How does a binder grip a helix that offers little more than alanine methyl groups between charged side chains? That is the problem posed by this site on TusD, a sulfurtransferase complex subunit from Gammaproteobacteria. The structures here are computed rather than measured, so every effect on binding is a prediction.

Target sequence: MNYTLVVYGAPYSTQASHSALRLAEALPAQGHRVTTVFFYHDGVHNGSSLMQPPQDEPHLLARWRALHADQQCELLVCVAAAVKRGIHDASEATRHGHEAHALEAPFELTGVGQLLVASQHSDRTVTFAP

Starting nanobody: QVQLVESGGGSVQAGGSLRLSCAASGYLSSNTRVAWFRQAPGKGDERVAVIFLANGATNYADSVKGRFTISQDNAKNTVYLQMNSLKPEDTALYYCASFEYLSNGNVDFNWGQGTQVTVSS

A model of the two together, with the target as the first chain:
């Protein structure tokens, strides 16, 4: 089955990111695949390339990047929720007059309409709230 | 620290072939995966191919399946991407990354700088 995951909860403040990663990393052994992960609300902080946990904690950013590399999944970040929370890519940073940005490939800023599209092309949609 | 250096990029006519190399300057354990990515102007990052060094298992993006082949030469600490039947749509910056899942659940991830591939019609 193809899965879309929706992550609402913030990394390192809730279990949402960890739980989503655990499910996504386990799915291939069951013959399933994550096609899209959509980050919304406080979950948009997962798209920050500036995250740097202590060495003895999970490096969630690296695990998302590995998921993209292994499963060819899209990592989509809601642009409205992200920009409101200070998460910009280079283009959005320039548009708002900022000299720095946090969001880099493979994460992509997109509209919430892409969640609907991804869900319609998936067999299951699973939401990870705070 | 593993450093990855890509080579073999360049310009080629549609229908042509190129072979990219991803050479590692440090140790890559057998538990390492190496992936090729491409980024075209105005497009998101696309994972093109991945290989698991332990068993040679591979996976390809649908856009390149049947045309591209990822392979390894562990004696040379190098991973290759053979690109055949190239199309203008394959024009992009190609880069490799190595990553390994660690016993604590974290991922050790390293990126190369990239090599440009341009396919003219």
């Amino acid at each position: 089955m193809n899965y879309t995951l929706v992550v609402y909860g913030a990394p390192y403040s809730t279990q949402a990111s960890h739980s989503a990663l655990r499910l996504a990393e386990a799915l291939p052994a069951q013959g399933h695949r994550v096609t899209t992960v959509f980050f919304y609300h406080d979950g948009v902080h997962n798209g920050s390339s500036l995250m740097q946990p202590p060495q003895d904690e999970p490096h969630l950013l690296a695990r998302w990047r590995a998921l993209h590399a292994d499963q060819q999944c899209e990592l989509l970040v809601c642009v409205a929720a992200a920009v409101k929370r200070g998460i910009h890519d280079a283009s959005e940073a320039t548009r708002h007059g900022h000299e720095a940005h946090a969001l880099e490939a493979p994460f992509e800023l997109t509209g919430v309409g892409q969640l609907l599209v991804a869900s319609q092309h998936s067999d299951r949609t699973v939401t990870f709230a705070p | 620290q593993v450093q990855l250096v890509e080579s073999g990029g360049g310009s080629v006519q549609a229908g042509g072939s190129l072979r990219l190399s991803c050479a590692a300057s440090g140790y890559l354990s057998s538990n390492t995966r190496v992936a090729w990515f491409r980024q075209a102007p105005g497009k998101g990052d696309e994972r093109v191919a991945v290989i698991f060094l332990a068993n040679g298992a591979t996976n390809y993006a649908d856009s390149v399946k049947g045309r591209f082949t990822i392979s390894q030469d562990n004696a040379k600490n190098t991973v290759y991407l053979q690109m055949n039947s190239l199309k203008p749509e394959d024009t992009a910056l190609y880069y490799c990354a190595s990553f390994e899942y660690l016993s604590n659940g974290n991922v050790d991830f390293n990126w190369g700088q990239g090599t440009q591939v341009t396919v003219s019609s």

Numbering runs sequentially along each chain, not by an antibody scheme. The target helix presents Ala62, Ala66 and Ala69 among Arg63, Arg65, His68 and Asp70. Each mutant edits the binder and is compared with the parent sequence, the best design so far.

Q: Binder Val50 grazes target Ala69 and Asp70, Tyr101 rests on Ala66 and hydrogen-bonds to Asp70, and Phe109 covers Arg65 and Ala66. What is your verdict on p.Val50Ala + p.Tyr101Ser + p.Phe109Leu: a help, a hindrance, or neither?

A: A large predicted hindrance, so the edits are dropped. No reliable bound arrangement emerges. Shrinking three side chains probably strips away packing, though none can be blamed individually.

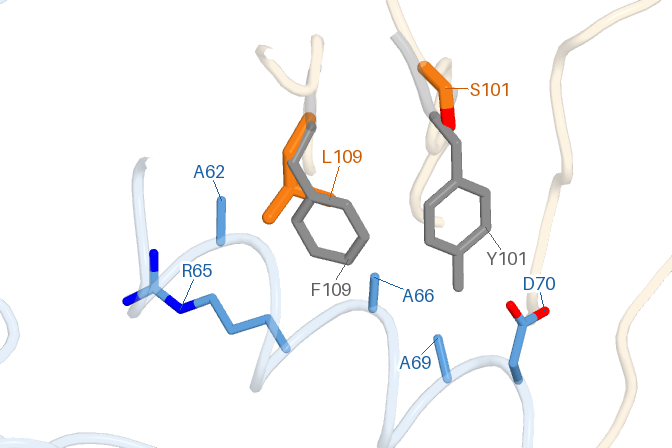
Edits p.Tyr101Ser + p.Phe109Leu are overlaid on the parent pose, old side chains gray and new orange, with target residues including Arg65, Ala66 and Asp70 blue. Here and below, any dashes link polar atoms that lie close in one sampled model; some don't hold up in repeat predictions, and the text doesn't count them.

Q: In CDR3, binder Val107 sits against target Ala62, Arg63 and Ala66. Give me a call on p.Val107Met: keep, cut, or indifferent?

A: Cut; predicted binding worsens sharply. The mutant cannot be placed with confidence. Long, flexible methionine may fit this stretch of helix less well than compact valine.

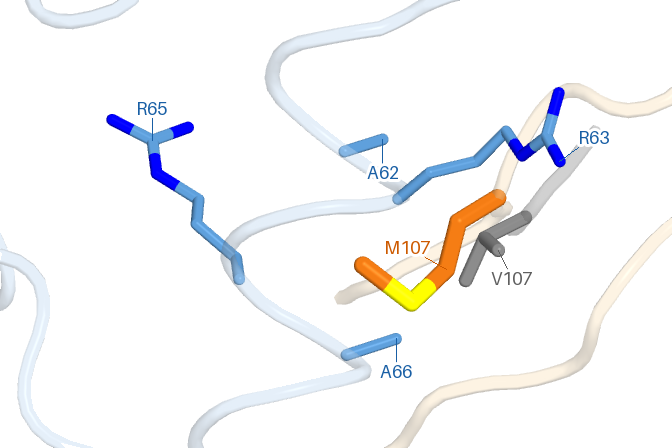
Edit p.Val107Met is overlaid on the parent pose beside target Ala62, Arg63 and Ala66.

Q: In CDR1, binder Ala35 just brushes target Ala69. What would you expect p.Ala35Asn to do to binding, if anything?

A: Probably weaken it greatly, so alanine stays. The new contacts are uncertain, but a larger, polar amide may lack room or hydrogen-bond partners here.

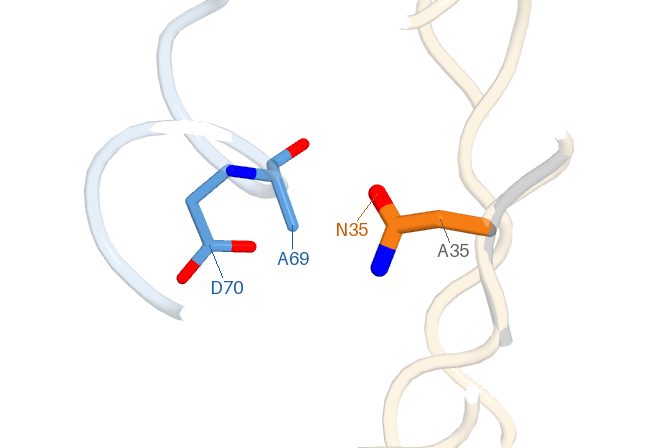
Edit p.Ala35Asn is overlaid on the parent pose near target Ala69 and Asp70.

Q: Binder Ala35 and CDR2 residue Val50 both skim target Ala69, while Phe109 lies over Arg65 and Ala66. Is p.Ala35Trp + p.Val50Leu + p.Phe109Ala a help, a hindrance, or neither?

A: A severe hindrance in the prediction, and discarded. No dependable complex appears. Crowding near target Ala69 and loss of the phenyl ring are both plausible causes.

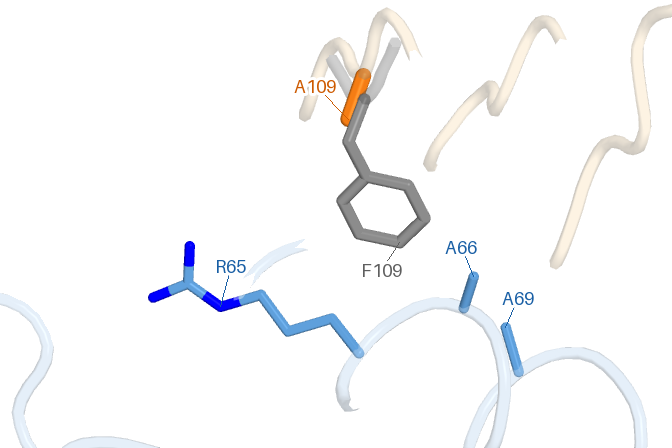
Edit p.Phe109Ala is overlaid on the parent pose by target Arg65, Ala66 and Ala69.

Q: Target Asp70 takes a salt bridge from binder Arg33 and a hydrogen bond from Tyr101, while Val107 meets the helix around target Arg63. Keep, cut, or indifferent on p.Arg33Lys + p.Tyr101Phe + p.Val107Ala?

A: Cut; computed binding falls steeply. The binder's placement is unresolved. Each edit looks conservative, but small losses may add up, and their shares cannot be separated.

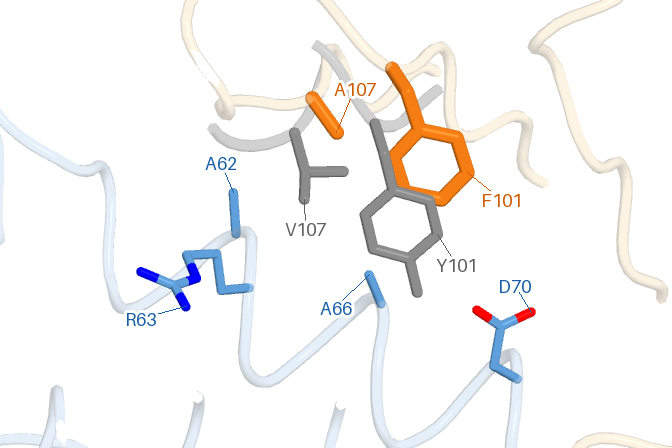
Edits p.Tyr101Phe + p.Val107Ala are overlaid on the parent pose near target Arg63, Ala66 and Asp70.

Q: Binder Thr32 and Asn104 have no lasting target contact, whereas Asn106 touches target Pro58 and hydrogen-bonds to the backbone of Glu57 and His59. What would you expect from p.Thr32Asp + p.Asn104Arg + p.Asn106Glu?

A: Much weaker predicted binding, so none is kept. There is no trustworthy pose to inspect. Glutamate cannot donate asparagine's hydrogen bonds and might repel target Glu57, though the other new charges could also matter.

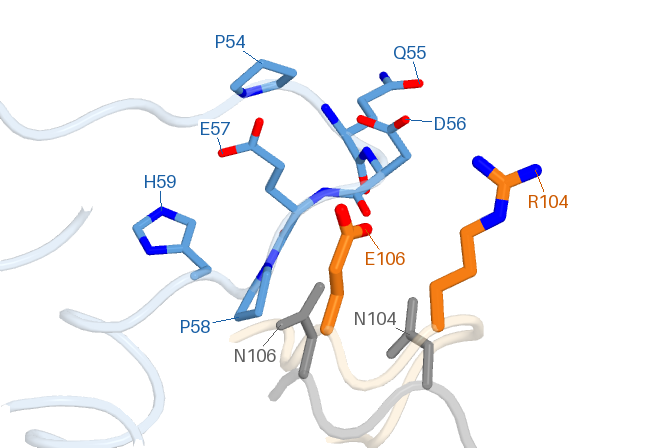
Edits p.Asn104Arg + p.Asn106Glu are overlaid on the parent pose along target Pro54 through His59.

Q: Binder Tyr101, in CDR3, lays its ring on target Ala66 and Asp70 and hydrogen-bonds to the latter. Could you give me your verdict on p.Tyr101Leu?

A: A major predicted hindrance; tyrosine stays. The resulting contacts are unclear. Leucine is hydrophobic, but presumably cannot replace a broad aromatic face with a polar edge.

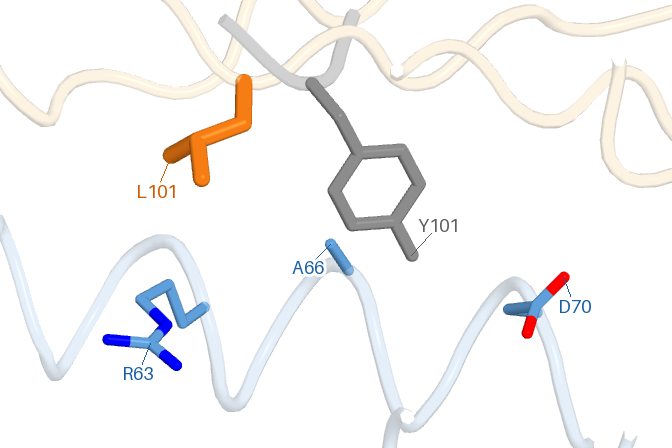
Edit p.Tyr101Leu appears with target Arg63, Ala66 and Asp70.

Q: Binder Arg33, in CDR1, pairs its charge with target Asp70. What is your call on p.Arg33Leu: keep, cut, or indifferent?

A: Cut; modelled binding is far worse. No convincing complex forms in the model. Leucine cannot make a salt bridge, which suggests that the target carboxylate needs a positive partner.

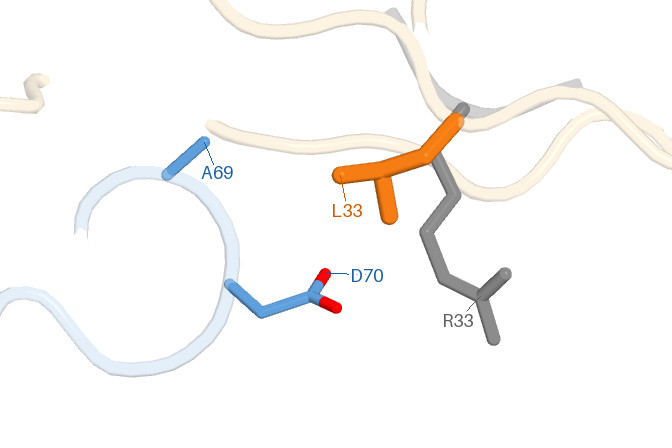
Edit p.Arg33Leu is overlaid on the parent pose beside target Ala69 and Asp70.

Q: Binder Phe99, in CDR3, spans target Ala66, Ala69 and Asp70. Kindly tell me what p.Phe99Leu should do to binding, if anything.

A: Probably weaken it drastically, so the edit is dropped. The bound geometry is uncertain. Alanines offer little surface, and leucine may be too small to reach across them.

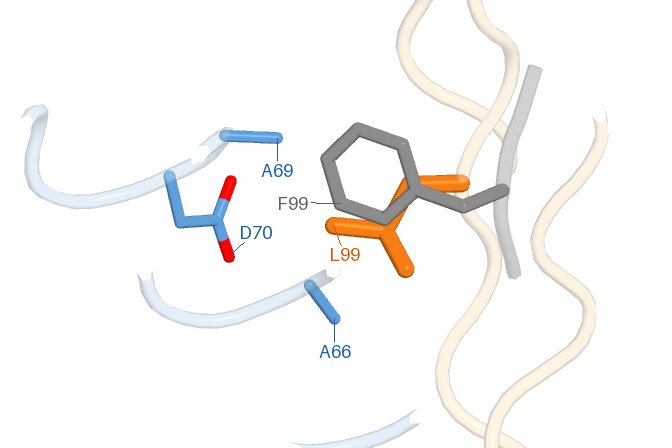
Edit p.Phe99Leu appears with target Ala66, Ala69 and Asp70.

Q: Binder Tyr101 contacts target Ala66 and hydrogen-bonds to Asp70. Is p.Tyr101Trp a help, a hindrance, or neither?

A: Neither, really, by prediction, so the parent sequence stands. Tryptophan still covers target Ala66 and Asp70, but also touches Glu25 and moves its hydrogen bond there. Binder Asn106 loses its bond to the target Glu57 backbone. An aromatic ring seems to preserve what leucine cannot, with gains and losses roughly cancelling.

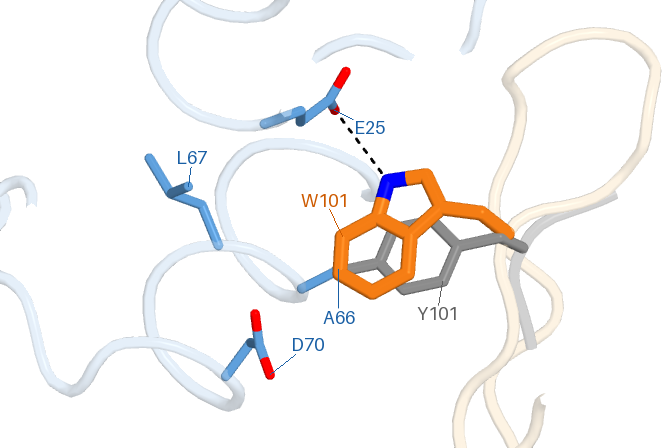
Edit p.Tyr101Trp appears with target Glu25, Ala66, Leu67 and Asp70.

Q: Binder Phe99 presses on target Ala66, Ala69 and Asp70. Give me a call on p.Phe99Trp: keep, cut, or indifferent?

A: Keep; predicted binding improves greatly, and this becomes the parent sequence. Tryptophan covers the same residues and adds a hydrogen bond to target Asp70, although binder Arg47 stops packing against Ala69. The indole probably suits this spot by offering the alanines a wider face and the carboxylate an NH group.

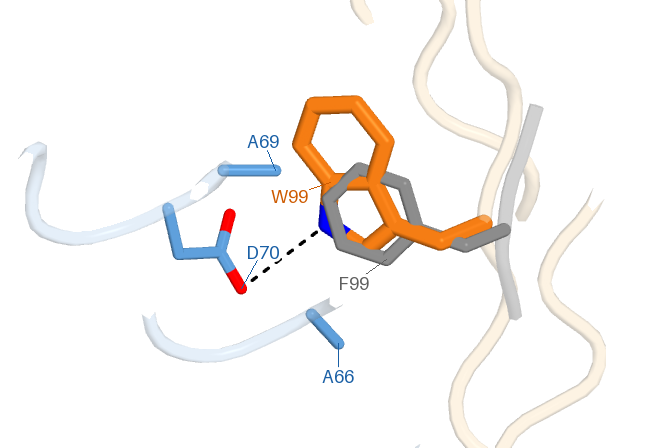
Edit p.Phe99Trp appears with target Ala66, Ala69 and Asp70.

Q: Binder Phe109, in CDR3, leans on target Arg65 and Ala66. What would you expect p.Phe109Tyr to do to binding?

A: Probably nothing, so phenylalanine stays. Tyrosine holds those contacts and reaches target Ala62. Elsewhere, binder Phe37 gains contact with target His68, while binder Arg47 loses its hydrogen bond to the Asp70 backbone. The shared ring appears to matter more than the hydroxyl.

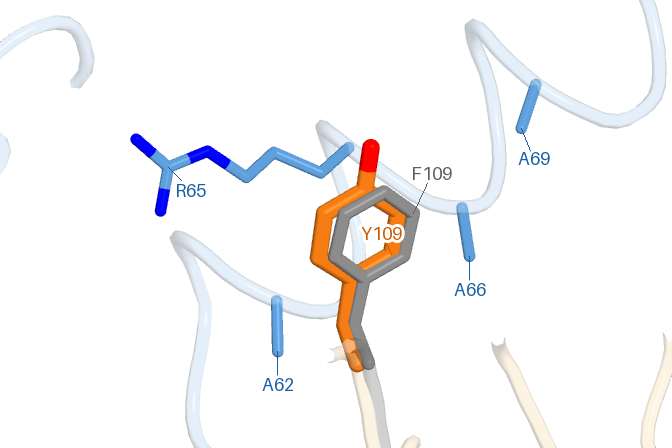
Edit p.Phe109Tyr appears with target Ala62, Arg65 and Ala66.

Q: With binder Phe109 still against target Arg65 and Ala66, what is your verdict on p.Phe109Glu?

A: A large computed hindrance, and rejected. The mutant finds no well-defined position. Although glutamate could in principle pair with target Arg65, this patch apparently prefers a ring against its nonpolar atoms.

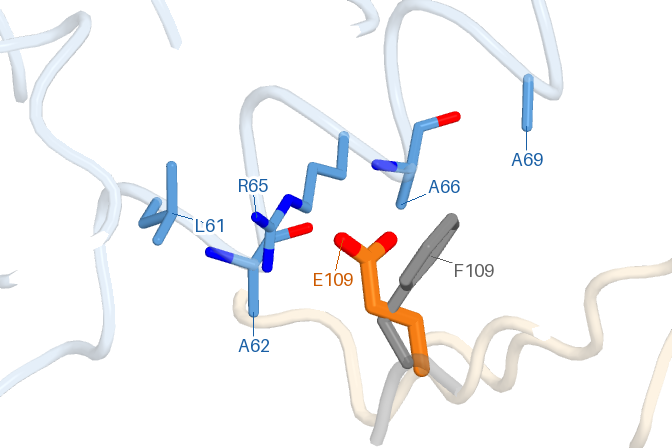
Edit p.Phe109Glu is overlaid on the parent pose near target Ala62, Arg65 and Ala66.

Q: Binder Asn104, in CDR3, has no persistent contact with the target. Keep, cut, or indifferent on p.Asn104Ser?

A: Indifferent; predicted binding is flat, and the parent sequence is unchanged. Serine likewise makes no lasting contact, which probably explains the tolerance.

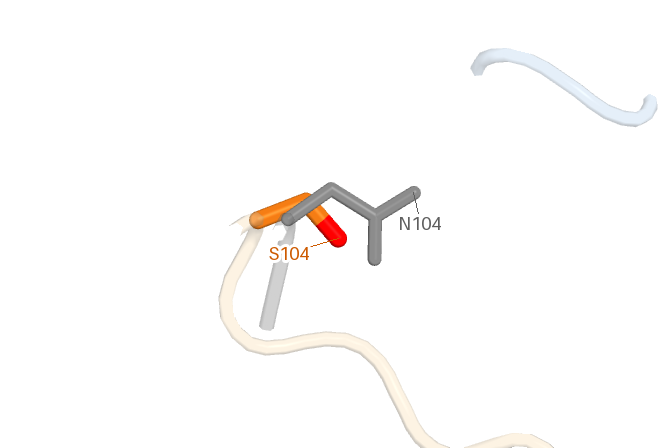
Edit p.Asn104Ser appears with no target residue near enough to draw.

Q: Binder Arg33 forms a salt bridge with target Asp70, while binder Ala57, in CDR2, and Asn104 lack stable target contacts. What would you expect from p.Arg33Lys + p.Ala57Ser + p.Asn104Ser?

A: Probably stronger binding, and all three edits join Trp99 in the parent sequence. Lysine retains the salt bridge, and neither serine engages the target steadily. Binder Tyr101 leaves target Ala66 and Asp70, giving up its hydrogen bond, to rest on Glu25. These contacts do not clearly explain the gain. Alone, p.Asn104Ser is neutral, and the other two edits are not separated.

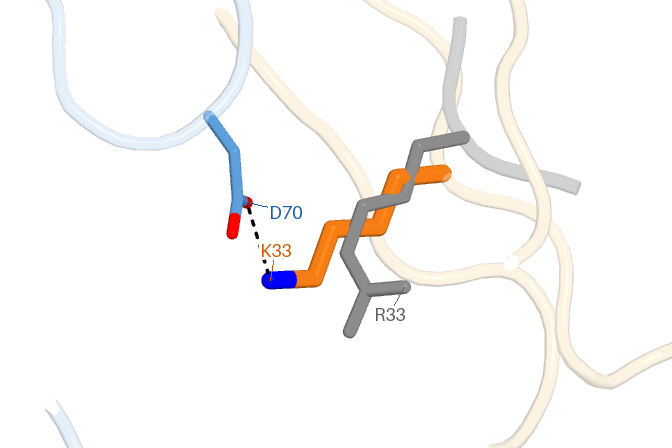
Edit p.Arg33Lys appears with target Asp70.

The best design carries p.Arg33Lys + p.Ala57Ser + p.Phe99Trp + p.Asn104Ser. Its interface is modelled with confidence, and it is predicted to bind far better than the starting nanobody.

Final sequence: QVQLVESGGGSVQAGGSLRLSCAASGYLSSNTKVAWFRQAPGKGDERVAVIFLANGSTNYADSVKGRFTISQDNAKNTVYLQMNSLKPEDTALYYCASWEYLSSGNVDFNWGQGTQVTVSS

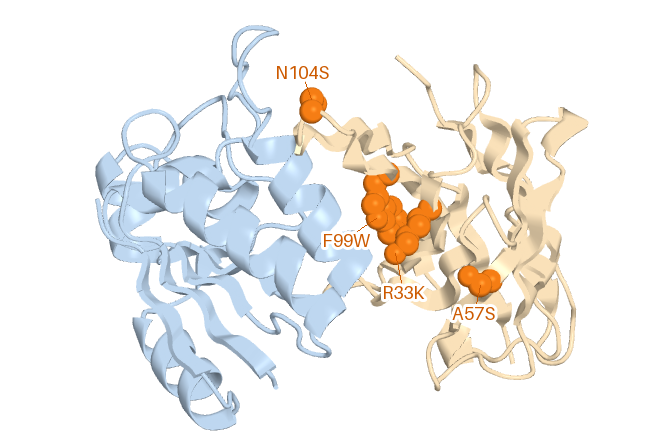
The final complex shows the target in pale blue and the binder in pale orange, with side chains changed from the start as orange spheres.

The predictions favor a binder that covers the target's alanines with aromatic rings and gives Asp70 a positive partner. Binder position 99 does best with tryptophan across target Ala66, Ala69 and Asp70, although its hydrogen bond is absent from the final model. Position 33 suits lysine or arginine, 101 tyrosine or tryptophan, 109 phenylalanine or tyrosine, and 107 compact valine.

Around that core, binder Asn106 bonds to the target His59 backbone. The framework also contributes, though no edit tests it: binder Phe37 meets target Ala69, Asp45 bonds to His68, Arg47 bonds to the backbone of Ala69 and Asp70, and Trp111 lies against Arg65, Ala105 and Pro106.

Single edits argue against leucine at binder positions 33, 99 or 101, asparagine at 35, methionine at 107 and glutamate at 109. Combined edits cast less certain doubt on bulk at 35, an acid at 106 and shrinking several contact residues at once.